Q: The target is a DUF1878 family protein from Bacillaceae: MDINEVMKRMNKLEYHQKLLLKVIENRNLEFFKLIVEKSLTEREVKDFFRLCEELSMELEEQKAEGFVYFHPLYNKFKYGLHKNLEPKEVVQACLAQGLFSSLMSEFVKYP

The starting nanobody, numbered sequentially along its chain, is: QVQLVESGGGLVQAGGSLRLSCAASGFTSRIVNRAWYRQAPGKEREWVAAIEALTGSTRYADSVKGRFTISRDNAKNTVYLQMNSLKPEDTAVYYCNVLSLSDTGGPDLYWGQGTQVTVSA

Modelled complex:
């Protein structure tokens, strides 16, 4: 099997993967769709959840102390995020799937 | 053994109310998020409401904002969906959903079997 035939098979697989992702869009699992699209592993998703849980706790503590400005927390999120994930895209996907709603509702406010 | 048991569905006239319950049992992993989804005949399953385990924060789909309220009773490990001002378009099977996270693996999704809600004109 030559390299041209391998490339054709890979292009077909990528096209079919894109079509399958569109089929599952009807389930409104926007965060998991993003995870598949960006090819994150199970461990990388677990790491993302731990980051968001840590930041959610910090957010609640800062709110209890009277803070109303959370851009430093958003910076921690951006720089702790997996390289394949774009911060604004992740924030929207989480909100659409109802994940980390308190945290992401604050983060959506910052550029 | 993990179980999610929905209850509270039924027939109701438009403008009426129903309260759905979802009791969770058998979870040894940490529950991260609890949600309600619904699926009408011939349509996509859609997210309706969610509540974060850590913060108690709630979120709603635009189509149900102001009419539906998700709440929880941690002592009973149960979440509720109070549905007010029901419309015929709310007719669907409603599914309870749990997202959990174990110490050794990534997040897992669990679904209940669903409870039918029918809203007549």
């Amino acid at each position: 099997m030559d390299i041209n035939e391998v490339m054709k098979r890979m292009n077909k697989l990528e096209y079919h993967q894109k079509l399958l992702l569109k089929v599952i869009e009807n389930r409104n699992l926007e965060f998991f769709k993003l995870i598949v699209e960006k090819s994150l592993t199970e461990r990388e998703v677990k790491d993302f959840f731990r980051l968001c849980e840590e930041l959610s706790m910090e957010l609640e503590e800062q709110k209890a102390e009277g803070f109303v400005y959370f851009h430093p927390l958003y910076n921690k999120f951006k720089y702790g995020l997996h390289k394949n994930l774009e911060p604004k895209e992740v924030v929207q996907a989480c909100l659409a799937q109802g994940l980390f709603s308190s945290l992401m509702s604050e983060f959506v406010k910052y550029p | 053994q993990v179980q999610l048991v929905e209850s509270g569905g039924g027939l109701v006239q438009a403008g009426g109310s129903l309260r759905l319950s979802c009791a969770a049992s058998g979870f040894t992993s940490r529950i991260v998020n609890r949600a309600w989804y619904r699926q009408a005949p011939g349509k996509e399953r859609e997210w309706v409401a969610a509540i974060e385990a850590l913060t108690g924060s709630t979120r709603y789909a635009d189509s149900v904002k102001g009419r539906f309220t998700i709440s929880r009773d941690n002592a009973k490990n149960t979440v509720y969906l109070q549905m007010n001002s029901l419309k015929p378009e709310d007719t669907a099977v409603y599914y309870c959903n749990v997202l959990s996270l174990s110490d050794t693996g990534g997040p897992d999704l669990y679904w209940g079997q669903g409870t039918q809600v029918t809203v007549s004109a």

A: All structures and changes in binding described here come from computation, not measurement.

Q: What do S57R, L99M and P107E do in the first trial?

A: Binder S57 rests against target S102, binder L99 against target F32 and F49, and P107 against target V45 and F49. The variant ranks worse, so the starting design remains the parent, the best design so far. No reliable pose emerges, but a charged glutamate probably suits that hydrophobic patch poorly.

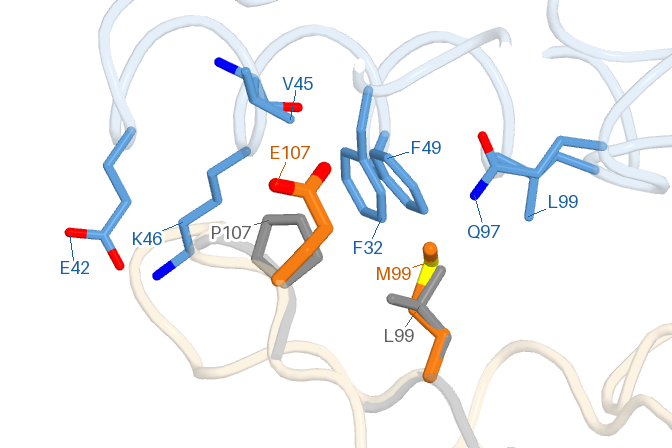
L99M and P107E are laid onto the parent's pose near target F32, V45 and F49, with old side chains gray, new ones orange and target residues blue. Here and below, any dashes link polar atoms that lie close in one sampled model; only those that persist from model to model count as bonds in the text.

Q: What about E52D with P107L?

A: E52 lies against target F100 and hydrogen-bonds to the target backbone at F100 and S101, while P107 meets target V45 and F49. The pair is expected to enhance affinity and is carried forward. L107 keeps both contacts and adds target F32, whereas D52 only grazes F100. Binder L99 loses target F49, and CDR3 loses backbone hydrogen bonds to target E42 and K46. Leucine's fuller coverage of the hydrophobic patch may outweigh these losses, though neither mutation is tested alone.

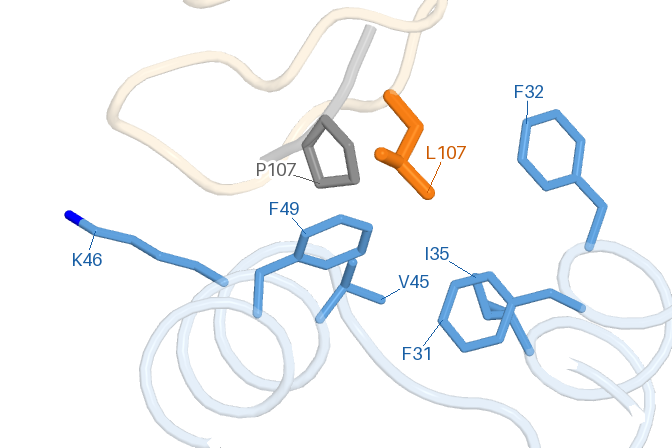
P107L is shown with target F32, V45 and F49.

Q: And S57G with T104F?

A: S57 contacts target S102 and hydrogen-bonds to its backbone, while T104 brushes target E42, R43 and K46. The ranking is essentially unchanged, and the parent stays. G57 gives up the bond, and F104 merely skims E42 and R43, suggesting that neither side chain contributes much here.

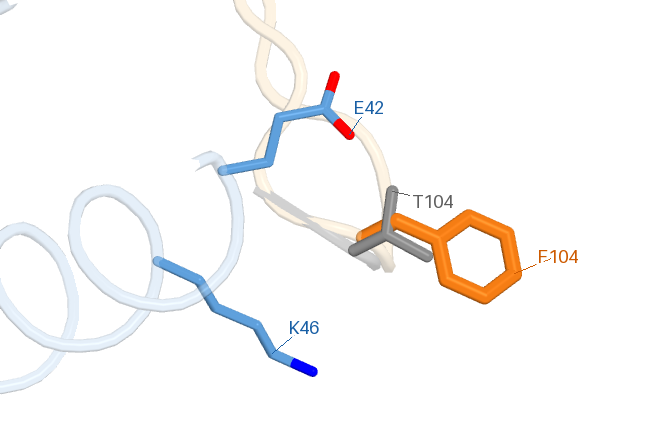
T104F appears beside target E42 and K46.

Q: How do N33G, L99V and G105A fare?

A: Binder N33 and L99 both contact the target's L99, and binder L99 also meets target F32. G105 lightly touches target E42, V45 and K46. This trial ranks far worse and yields no dependable pose. Shortening two side chains may leave a gap around target L99.

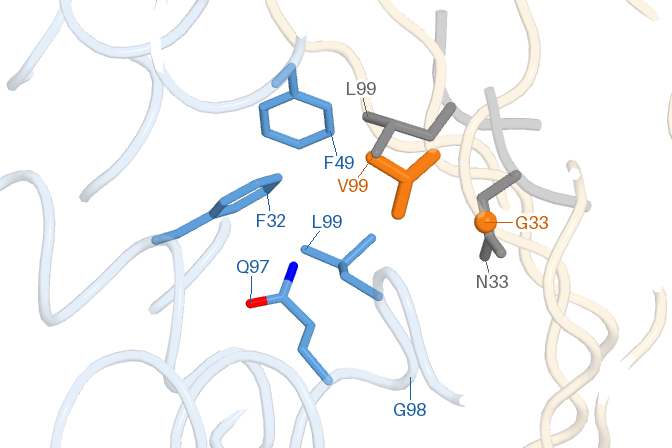
L99V and N33G are shown with target F32, F49 and L99.

Q: What happens with V32Q, N33M and G106H?

A: V32 sits on target F49 and N33 on target L99, while G106 grazes target E42. Affinity is expected to fall sharply. The new contacts are uncertain, although polar glutamine may be a poor replacement for valine against an aromatic ring.

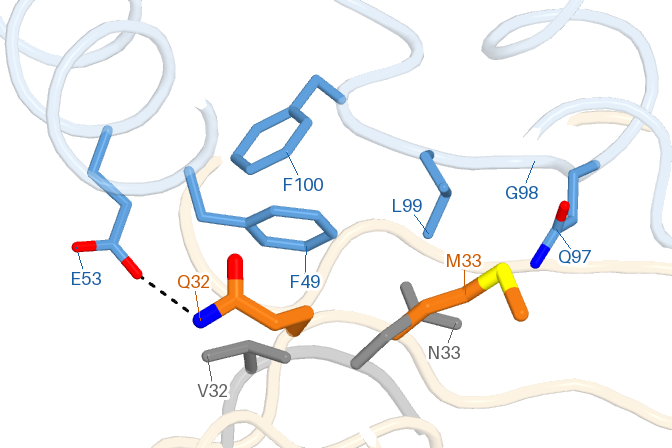
N33M and V32Q appear near target F49, E53 and L99.

Q: And L101I with G105T?

A: L101 leans on target F49, and G105 skims target E42, V45 and K46. The pair ranks far worse, with no trustworthy pose. Both replacements branch close to the backbone, which could disturb the shape of CDR3.

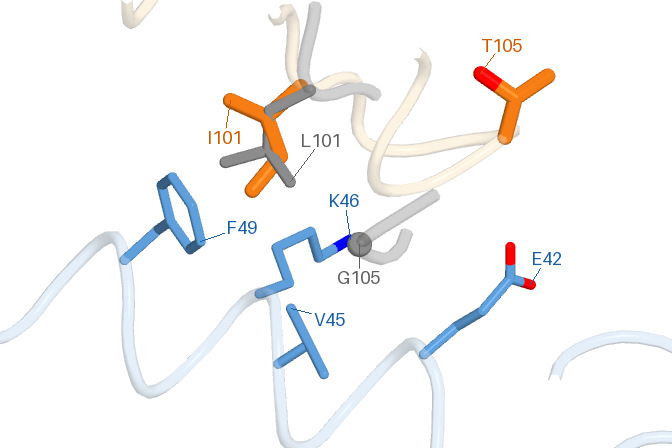
L101I and G105T are shown with target E42, V45, K46 and F49.

Q: What comes of A50T, L101Y and T104R?

A: A50 just reaches target G98, L101 contacts target F49, and T104 brushes target E42, R43 and K46. These mutations are expected to reduce affinity greatly. All three add bulk, so crowding is plausible, but there is no reliable pose to show it.

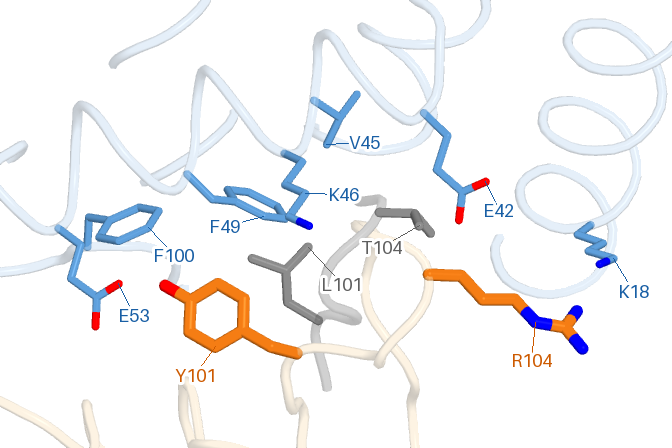
L101Y and T104R appear with target E42, K46 and F49.

Q: How about T104V, G105L and L107Y?

A: T104 and G105 make only glancing contacts around target E42 and K46, while L107 nestles among target F32, V45 and F49. The result ranks far worse, and its pose is unresolved. Tyrosine may be too large for leucine's site, or the loop may need glycine's flexibility.

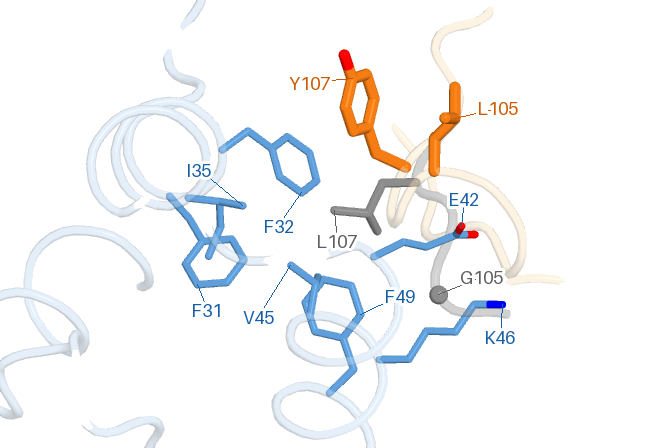
L107Y and G105L are shown near target F32, E42, V45 and F49.

Q: What do T55V, S57G and T58H do?

A: T55 grazes target S56 and E60, S57 hydrogen-bonds to the backbone of target S102, and T58 has no steady partner. This variant ranks better and becomes the parent. V55 settles against target S56, M57 and E60, while G57 and H58 lightly touch target S101 and S102. Binder D52 now lies against target F100 and bonds to the target backbone at F100 and S101. Replacing threonine's hydroxyl with a methyl plausibly suits the methionine, and the mutations together may seat CDR2 more closely.

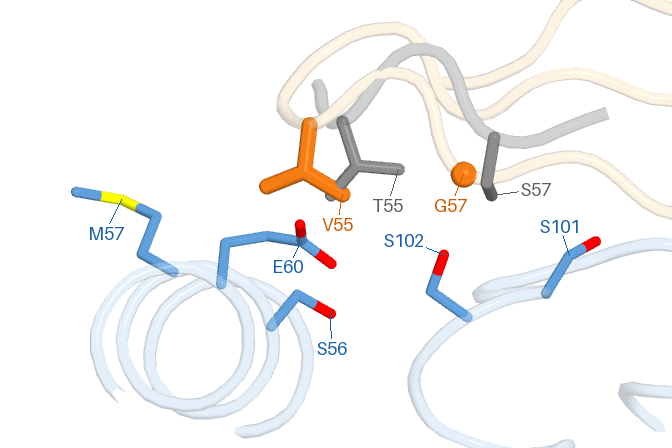
T55V and S57G appear with target S56, M57, E60 and S102.

Q: And V55S with G105A?

A: V55 contacts target S56, M57 and E60, and G105 skims target E42, V45 and K46. A large drop in affinity is expected. S55 loses M57, and A105 brushes only E42. Binder L101 and D103 gain a contact and a salt bridge with target K46, but D52 loses its bond to target S101, L54 loses target E53, and L107 loses target V45. Both loops seem to fit less well, so either mutation could be responsible.

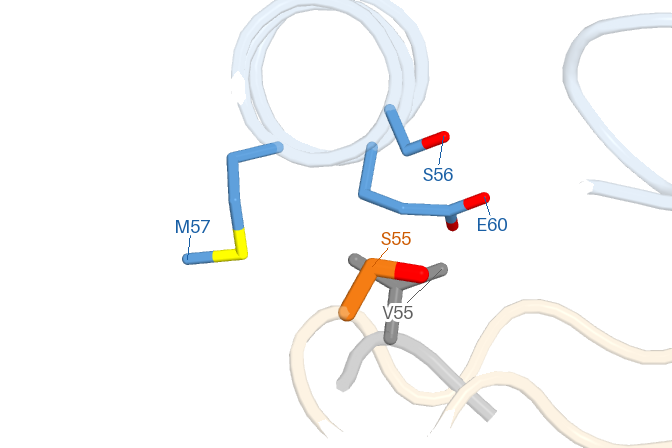
V55S is shown with target S56, M57 and E60.

Q: What about A50S, G57Y and R59T?

A: A50 rests on target G98, G57 grazes target S101 and S102, and R59 lies along target L95, bonding to its backbone. The trial ranks far worse. Y57 presses against S101 and S102, but S50 scarcely reaches G98 and T59 loses L95. Binder D52 also loses its hold on target F100 and S101, perhaps because the bulky tyrosine props CDR2 away.

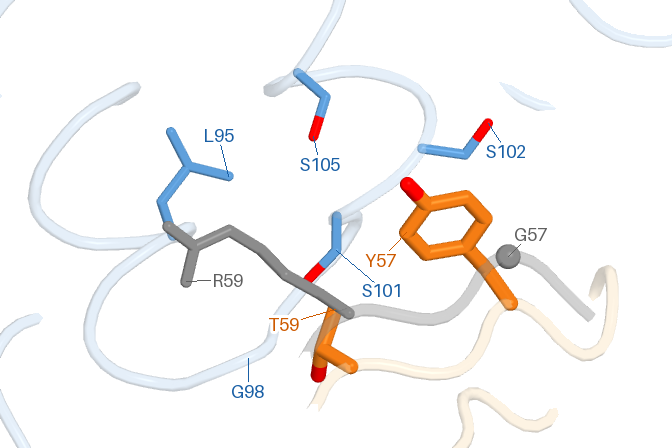
R59T and G57Y appear near target L95, S101 and S102.

Q: How do G57A, L107V and L109V turn out?

A: G57 brushes target S101 and S102, L107 contacts target F32, V45 and F49, and L109 contacts target L29 and F32. They are expected to reduce affinity substantially, and no convincing pose appears. The valines may be too short to cover the hydrophobic patch.

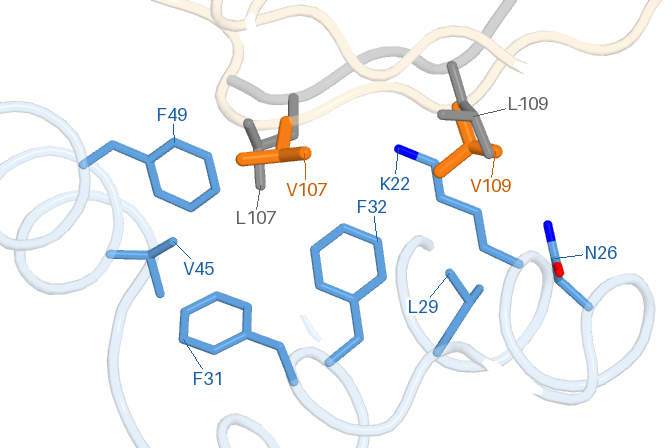
L107V and L109V are shown with target L29, F32, V45 and F49.

Q: And V32I, H58Y and L107R?

A: V32 meets target F49, H58 skims target S101 and S102, and L107 sits among target F32, V45 and F49. This combination ranks far worse. Its pose is uncertain, but burying arginine's charge among nonpolar side chains is a likely cost.

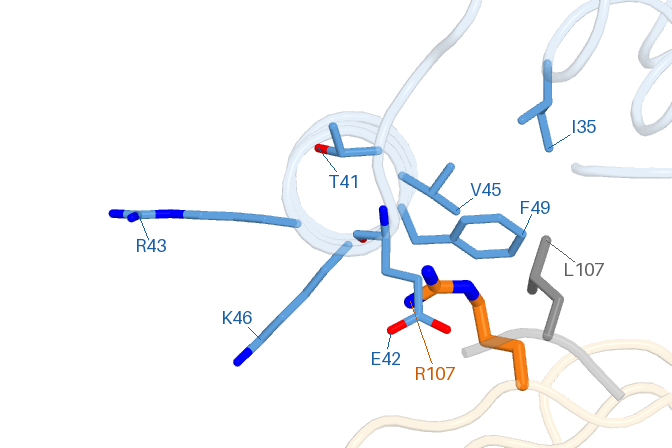
L107R is laid onto the parent's pose near target I35, V45 and F49.

Q: What happens with V55N and R59Y?

A: V55 rests against target S56, M57 and E60, and R59 contacts and hydrogen-bonds to target L95. Expected affinity is much reduced. N55 loses M57 and retains only faint contacts. Y59 lies against target L95 and S101 without the bond, although binder N33 gains one to the backbone of target G98. As with serine, a polar residue at 55 seems poorly matched to the methionine.

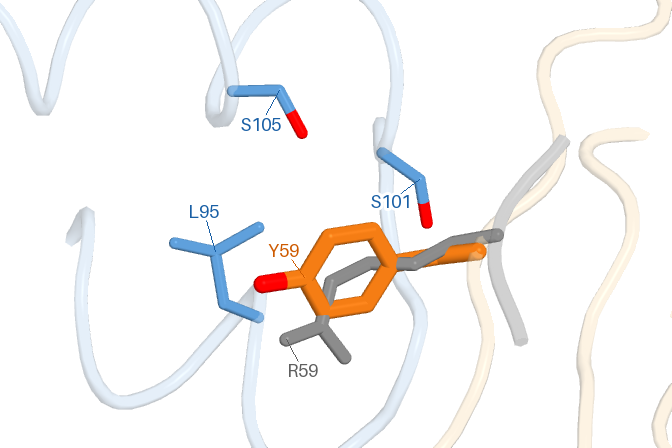
R59Y appears with target L95, S101 and S105.

Q: What about restoring two starting residues with D52E and G57S?

A: D52 contacts target F100 and bonds to the target backbone at F100 and S101, while G57 grazes target S101 and S102. The reversion ranks worse. E52 keeps those interactions and adds a bond to the backbone of S102, S57 only brushes S102, and binder A50 loses target G98. The contacts do not clearly explain the result, and an extra hydrogen bond evidently guarantees no gain.

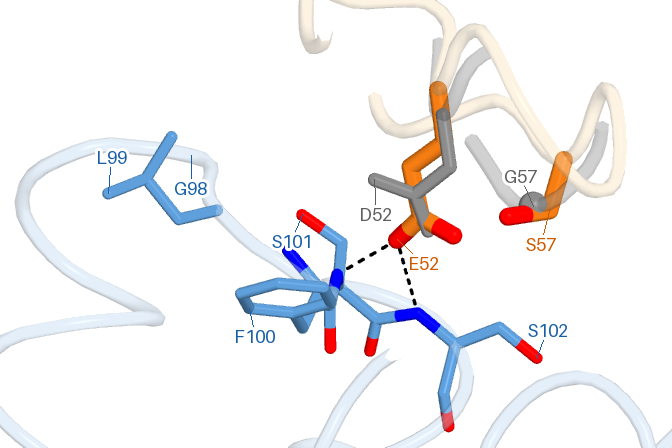
D52E and G57S are shown with target F100, S101 and S102.

Q: And V55L, R59W and G105D?

A: V55 contacts target S56, M57 and E60, R59 holds target L95, and G105 skims target E42, V45 and K46. The variant ranks far worse. W59 preserves the L95 contact and bond, but binder L54 and L55 both lose M57, and D105 grazes only E42. New contacts from binder N33, Y37 and W47 do not compensate. Poorer packing on the methionine, or repulsion between D105 and E42, could explain it.

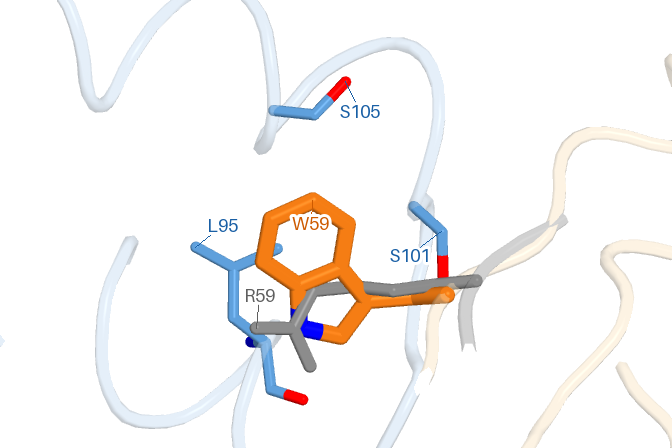
R59W appears beside target L95, S101 and S105.

Q: What do A50S, R59G and G106A do?

A: A50 rests on target G98, R59 contacts and bonds to target L95, and G106 brushes target E42. Together they are expected to enhance affinity, and all three enter the parent. S50 keeps the G98 contact and hydrogen-bonds to its backbone, G59 gives up L95, and A106 grazes target Y15 and E42. Binder N33, H58 and T104 gain hydrogen bonds to target G98, S102 and E42 respectively, while D52 loses its bond to target S101. A50S made no such bond alongside G57Y and R59T, so its value probably depends on its neighbors.

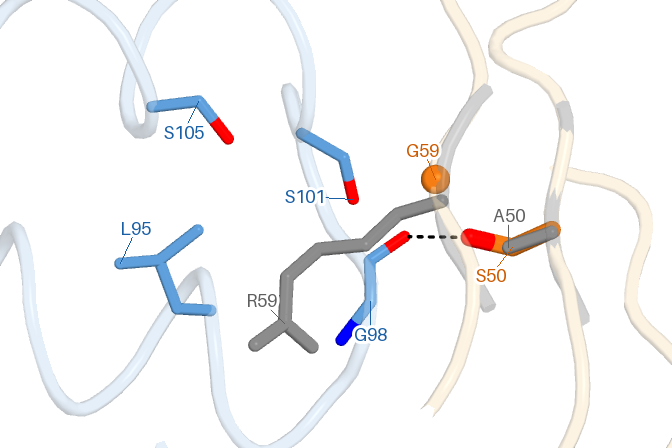
A50S and R59G are shown with target L95, G98 and S101.

Q: How do V32T, S50D and L54H fare?

A: V32 contacts target F49, S50 bonds to target G98, and L54 lies against target E53 and M57. This trial ranks far worse. T32 keeps F49, D50 trades the G98 bond for one to target S101, and H54 loses M57. Binder D52 releases target F100, and H58 loses its bond to target S102. A second carboxylate near D52 may unsettle CDR2, and uncovering the methionine may add to the cost.

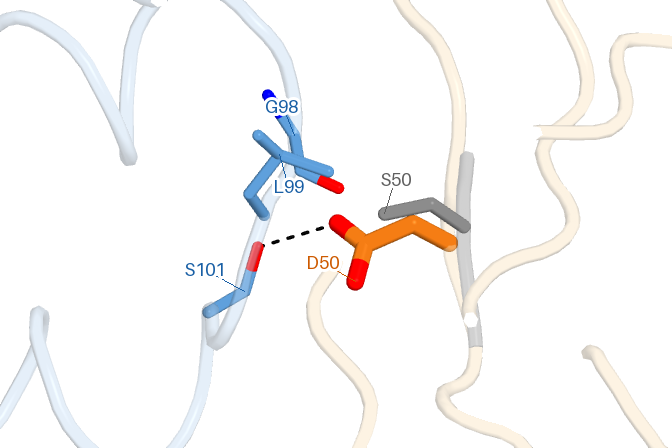
S50D appears with target G98, L99 and S101.

Q: Which design is best overall?

A: The one carrying A50S, E52D, T55V, S57G, T58H, R59G, G106A and P107L. It ranks far better than the start, and its interface is predicted with confidence. Its sequence is: QVQLVESGGGLVQAGGSLRLSCAASGFTSRIVNRAWYRQAPGKEREWVASIDALVGGHGYADSVKGRFTISRDNAKNTVYLQMNSLKPEDTAVYYCNVLSLSDTGALDLYWGQGTQVTVSA

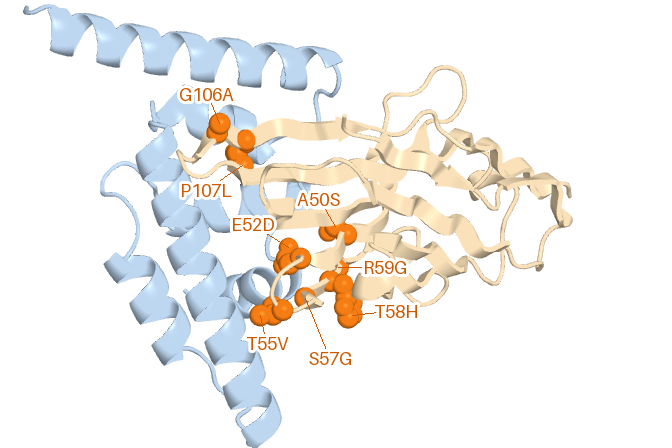
The final complex shows the target in pale blue and the binder in pale orange, with side chains that differ from the start as orange spheres.

Q: What does this target want from a binder?

A: The predictions favor aliphatic side chains on two patches. Binder V32, L99, L101, L107 and L109 cover the surface formed by target L29, F32, V45 and F49, with leucine the best residue tried at 107. Binder L54 and V55 cover target M57, and every variant seen to lose either contact ranks far worse.

They also favor short polar side chains at binder N33, S50 and D52, which hydrogen-bond to the target backbone at G98 and F100, with glycine accepted nearby at binder positions 57 and 59. Binder R30 and D108 form salt bridges with target E53 and K18, though no trial tests them.

The predictions argue against charged, aromatic or shorter residues at binder position 107, polar residues at 54 and 55, and replacing G105, whose backbone bonds to target Y15 in the final design. Because the mutations always come in groups, each of these preferences remains an inference.